# Nanobody design against a NIPSNAP family protein

A helical leucine stood out in the site on this NIPSNAP family protein, at the point where the starting nanobody's CDR1 and CDR2 loops converged. Elsewhere, CDR3 met a polar patch containing arginines. All structures and outcomes here were predicted computationally, and none was measured in an experiment.

Target sequence: MIYEERIYTIQPGKMVEYLKNYEELGLPVQKEVLGRLVGFWHTEVGGLNKVVHIWGYDSLDDRLEKRQILASHPDWPTYLDVALPLIIEQENRVLIPASFSPLK

Starting nanobody: QVQLQESGGGLVQAGGSLRLSCAASGNVDILDLMGWYRQAPGKEREFVAAILADGYTYYADSVKGRFTISRDNAKNTVYLQMNSLKPEDTAVYYCASLDDGYWGQGTQVTVSS

Predicted starting complex, target first:
């Protein structure tokens, strides 16, 4: 298993709107076509206005295939229309679990 | 790895036009969602425009009708045509691959009154 961590910085004051739009429009599409959602968090303390979400995939090829399906999904543009103006920064990284990780 | 290189920034008078380019290189397996962001001194980075591989586009309200994003998939290049430029458009403009979180170094756009 590999895991992708995605970290978005959300426009200050827009976190509630972002999470509502994601739950209603983005999440259903992503759960249909992506790997396994490990978790979705937003910051309470520290660097504010961030969401962190982690997805599991069988391999890099599995991730590539699924993200291509996401990009062409007919409902994905509807989510991007309301989400892109609220996102001001984005990072991601692909992670390999250590042998002692509870998730492998 | 994907590397993004912006070009086409510069100094222009208000009402003028500039065309920005963003060339992607490296292992460009997926460049499905590409976009432009900008950051003026002392301000938060803000969304400008984005384009999907199939040509679907998104614009911030502040640039609708003045800016046009386009892409050439054969060249792995994204463009931002900026018309009717205003002093408030002055910023560093960043190209981004939003699929994988790659960002360019930025190109300065300065609009004089």

Residues are numbered sequentially along each chain, not by an antibody scheme. Every change was made in the binder and judged against the working design, the best one up to that point.

## D29I/L33G

Computed binding went down sharply with D29I/L33G in CDR1. D29 had only grazed target L64 and Q68, while L33 had rested against target L80. No reliable pose emerged, so neither change could be singled out, and the starting design stayed.

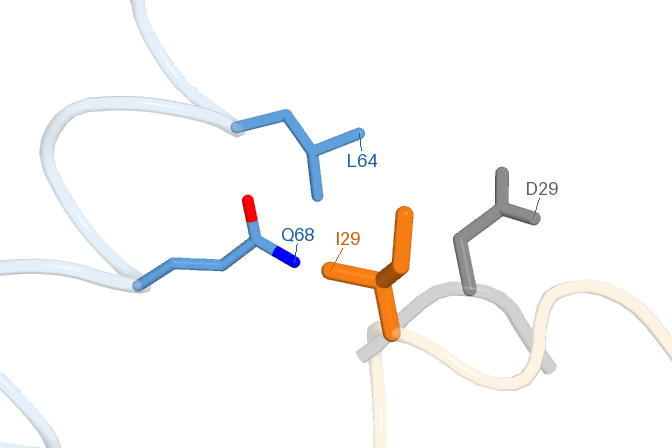
D29I is shown with target L64 and Q68, the old side chain in gray, the new in orange and target residues in blue. Only one of the repeated predictions is pictured each time, with dashes for its possible hydrogen bonds; the text goes by what most predictions agree on, which may be fewer bonds.

## L33Y

L33Y alone was computed to be strongly unfavorable and was dropped. The binder could no longer be placed with confidence. Tyrosine may have been too bulky or polar for the space leucine had occupied beside target L80.

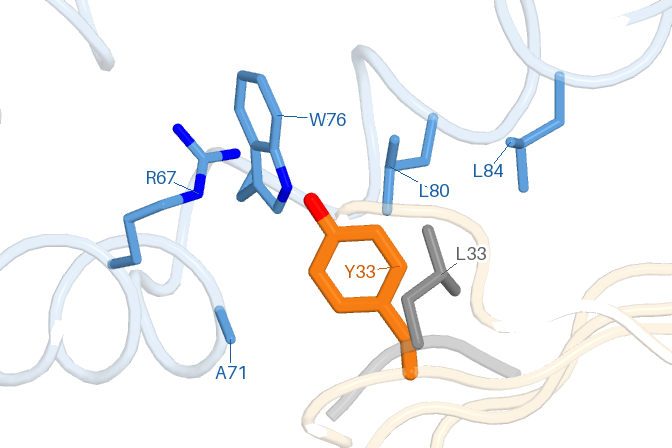
L33Y is shown with target R67, A71, W76, L80 and L84.

## Y56R/Y58F

With Y56R/Y58F in CDR2, computed binding went up greatly, and this became the working design. R56 kept the contact with target P77, and F58 covered target P77, L80, D81 and L84 as tyrosine had. These unchanged contacts did not explain the gain. Removing a hydroxyl might have suited the mostly nonpolar patch, and arginine might have complemented the acidic D81, but the effects were not separated.

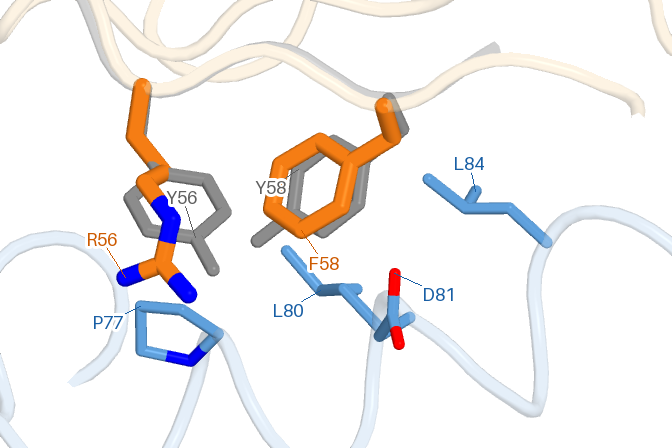
Y56R/Y58F appears with target P77, L80, D81 and L84.

## L52Q

L52Q left computed binding about level and was not kept. This CDR2 residue traded packing against target L80 for a hydrogen bond to the target A71 backbone, and binder Y37 lost contact with target I88. The polar gain may have offset the lost packing.

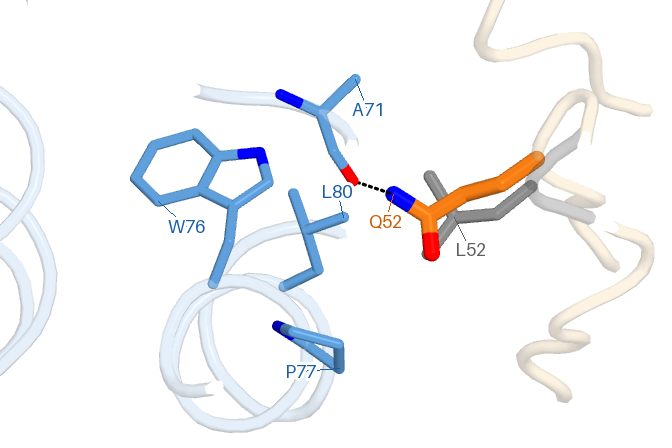
L52Q appears with target A71, W76, P77 and L80.

## L33P/G101Y

The L33P/G101Y design was computed to be highly unfavorable and was set aside. Previously, L33 had met target L80, and G101 in CDR3 had brushed target Q90 and N92. Proline could have distorted CDR1, or tyrosine could have crowded CDR3, but without a dependable pose the cause stayed open.

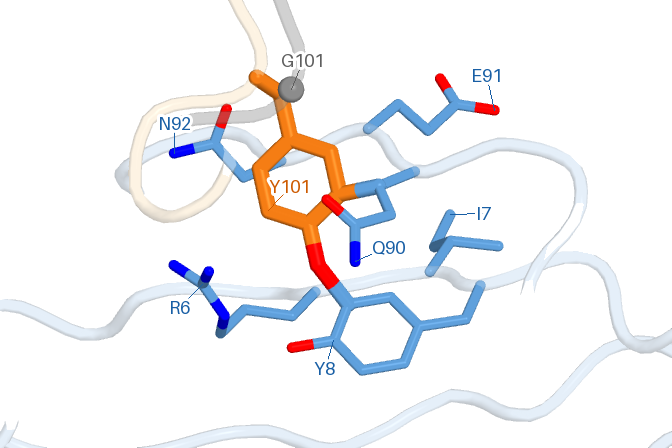
G101Y is drawn with target R6, I7, Y8, Q90, E91 and N92.

## L33V/L52Q

L33V/L52Q lowered computed binding and was not adopted. V33 only skimmed target L80 and L84, while Q52 stayed against L80. Binder Y37 gained a hydrogen bond to the target I87 backbone, but binder L98 lost its backbone bond to target R6 and its packing against Q90. Since L52Q alone had been neutral, valine's shorter reach was the likelier cause.

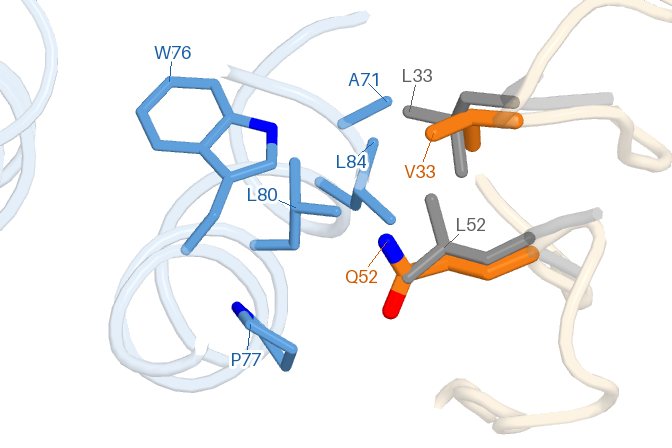
L33V/L52Q is drawn with target A71, W76, P77, L80 and L84.

## D100S/G101Y

Computed binding fell steeply with D100S/G101Y, leaving the working design in place. S100 gave up a salt bridge to target R63 and a hydrogen bond to N92, although it removed a negative charge near target E4. Y101 settled across target R6, Y8, Q90, E91 and N92, hydrogen bonding to R6 and Y8. Binder L98, however, lost its backbone bonds to R6 and Q90. The added contact apparently could not replace the loop's original polar anchoring.

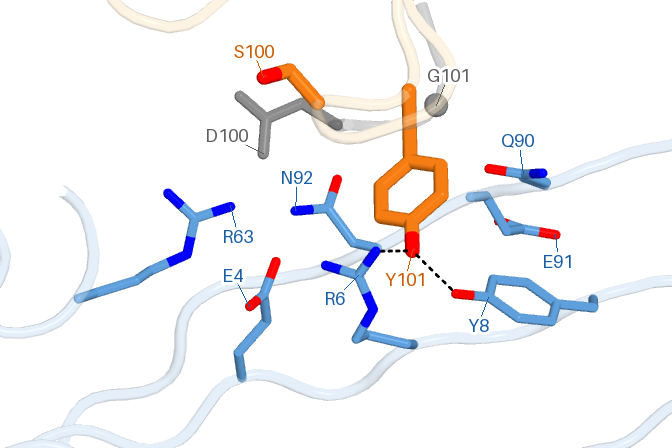
D100S/G101Y is shown with target E4, R6, Y8, R63, Q90, E91 and N92.

## R56K/F58L

R56K/F58L was computed to be unfavorable and was discarded. K56 still lay against target P77, but L58 reached only target L80 and D81, losing P77 and L84. Reduced coverage was a plausible cause, though lysine may also have contributed.

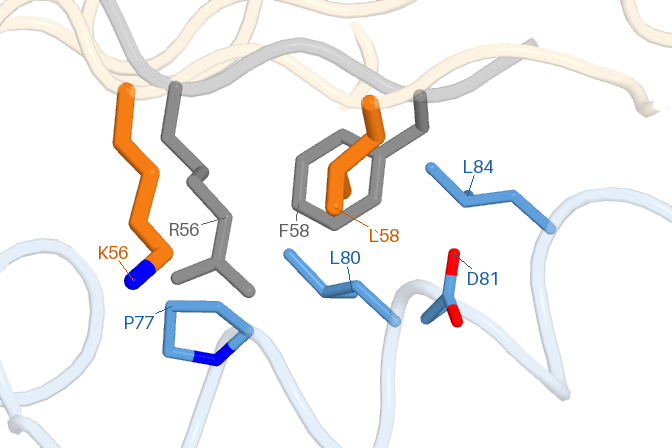
R56K/F58L is shown with target P77, L80, D81 and L84.

## D29Y

D29Y made little difference to computed binding, so D29 remained. Tyrosine leaned on target L64, where aspartate had made only glancing contact with L64 and Q68. Extra packing at this seemingly peripheral position brought no evident benefit.

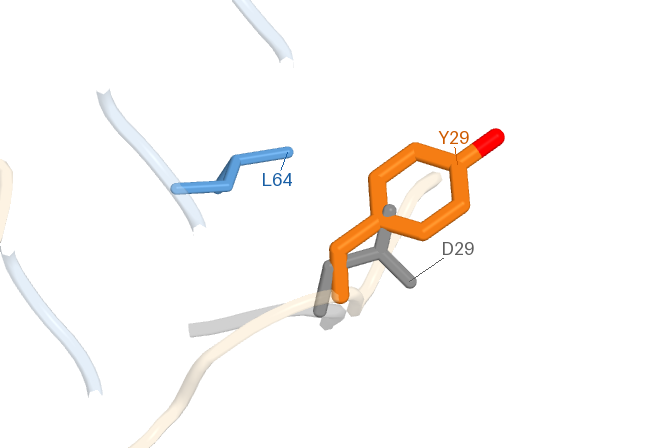
D29Y appears beside target L64.

## D32F

D32F was computed to be favorable and joined Y56R/Y58F in the working design. Aspartate had contacted only target A71, whereas the ring spread over L64, R67, Q68 and A71. These lined one face of a helix, where phenylalanine probably buried both nonpolar side chains and the carbon stems of polar ones. Binder D99 also gained backbone hydrogen bonds to target R63 and N92, while binder L98 lost packing against target Q90.

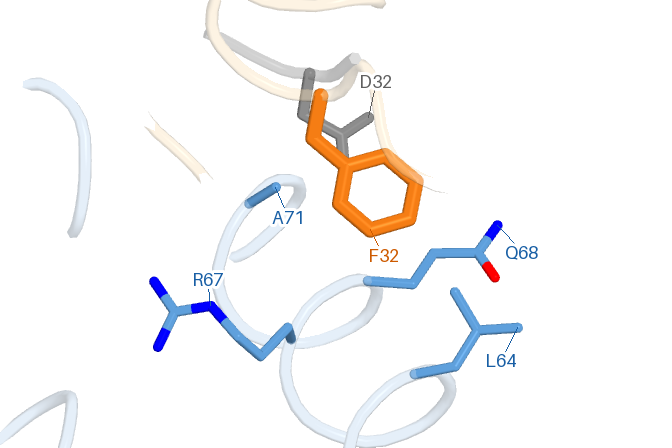
D32F appears with target L64, R67, Q68 and A71.

## D29E/L33G

D29E/L33G sent computed binding far down and was rejected. E29 remained at the fringe of target L64 and Q68, and G33 held no stable contact, abandoning target L80. CDR3 lost backbone bonds to target R6 and R63 while gaining a salt bridge to R67 and bonds to N92. Earlier results suggested that losing the leucine mattered most, although L33G was never tried alone.

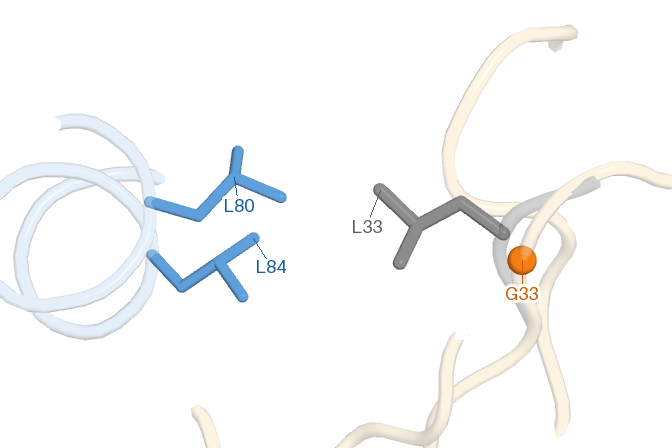
L33G is drawn with target L80 and L84.

## D99N/D100P

The CDR3 pair D99N/D100P was computed to be very unfavorable, and both aspartates stayed. D99's backbone had bonded to target R6, R63 and N92, whereas N99 hydrogen bonded to R6 and R67. P100 scarcely reached the target and lacked the salt bridge to R63. Lost negative charge beside these arginines and proline's rigidity were both possible causes.

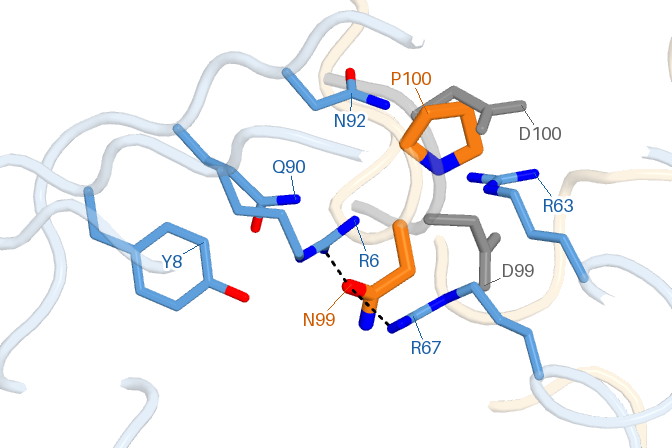
D99N/D100P is drawn with target R6, Y8, R63, R67, Q90 and N92.

## I30F

Computed binding was essentially unchanged by I30F, which was not carried forward. In this CDR1 position, phenylalanine kept isoleucine's contact with target L64 and added R63 and R67. The contacts did not reveal why broader coverage failed to help.

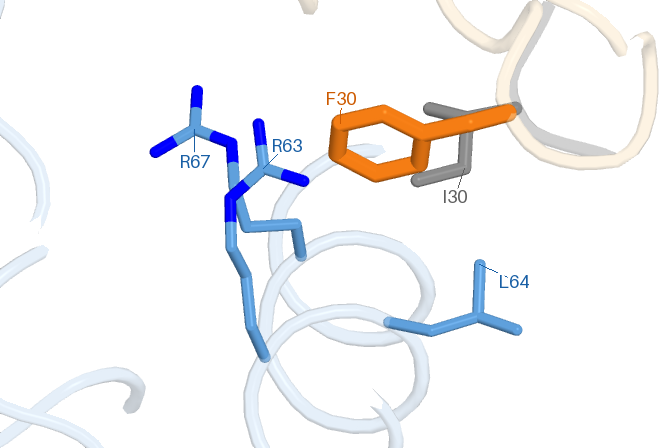
I30F is shown with target R63, L64 and R67.

## R56G/D99P

A large drop in computed binding followed R56G/D99P, and neither change was kept. In the working design, R56 touched target P77 and by now formed a salt bridge with D81, but glycine did neither. P99 kept a backbone bond to target R6 and met R67, yet lost the bonds to R63 and N92. Binder L98 also lost its backbone bonds to target R6 and Q90. Damage to either loop could have been responsible.

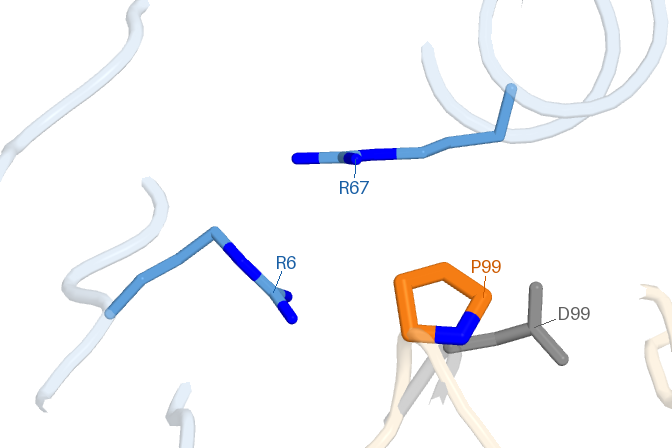
D99P is shown with target R6 and R67.

## F58D

F58D was computed to be severely unfavorable and was dropped. Aspartate hydrogen bonded to the target D81 backbone but surrendered the ring's packing against P77, L80 and L84. It also placed a negative charge beside D81's own, so repulsion probably compounded the loss of nonpolar contact.

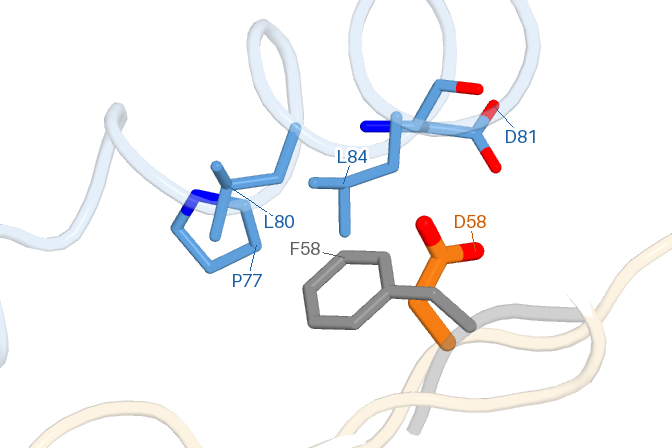
F58D appears with target P77, L80, D81 and L84.

## F58I/L98A

With F58I/L98A, computed binding went down, and the working design stood. I58 retained target L80, D81 and L84 but missed P77. A98 kept the backbone bond to target Q90 but not to R6, and binder framework residues Y37 and E44 came away from target I88. New bonds from binder R56 to the backbone of target A71, S72 and H73 apparently did not compensate. Neither change was isolated.

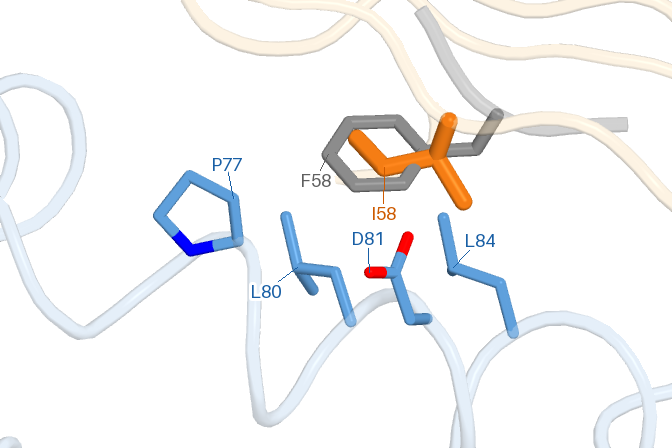
F58I appears with target P77, L80, D81 and L84.

## The final design: D32F/Y56R/Y58F

The best design carried D32F/Y56R/Y58F. Its computed binding was far above the starting nanobody's, and its interface was predicted with confidence.

Final sequence: QVQLQESGGGLVQAGGSLRLSCAASGNVDILFLMGWYRQAPGKEREFVAAILADGRTFYADSVKGRFTISRDNAKNTVYLQMNSLKPEDTAVYYCASLDDGYWGQGTQVTVSS

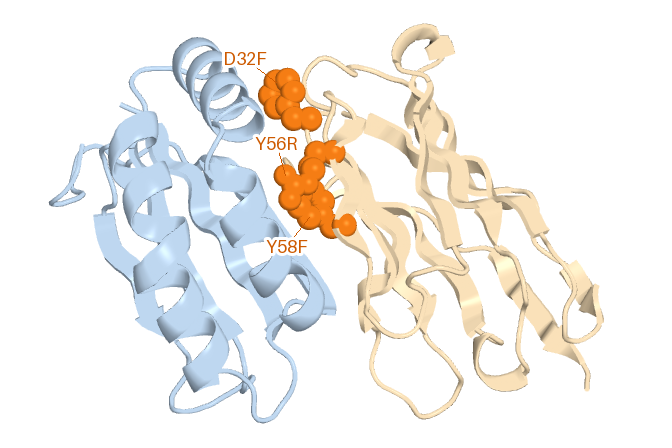
The whole final complex shows the target in pale blue, the binder in pale orange and the D32F/Y56R/Y58F side chains as orange spheres.

## What the predictions favored

On the target's helices, the predictions favored well-fitted nonpolar side chains: binder F58 across target P77, L80, D81 and L84, binder L33 against L80, and binder F32 along the face from L64 to A71. Binder R56 supplied a positive partner for target D81, though its benefit was seen only together with F58.

At the polar patch, they favored the original CDR3, with the L98 and D99 backbones bonding among target R6, R63, Q90 and N92, and acidic D100 pairing with R63. Binder framework residues Y37, E44, F47 and W103 met the target between L84 and Q90 but were never varied.

The predictions argued against replacing L33, putting an acidic or aliphatic residue at 58, or disturbing binder positions 98 to 101, although much of that evidence came from paired changes. Aromatic rings at binder 29 and 30 added contact without raising computed binding.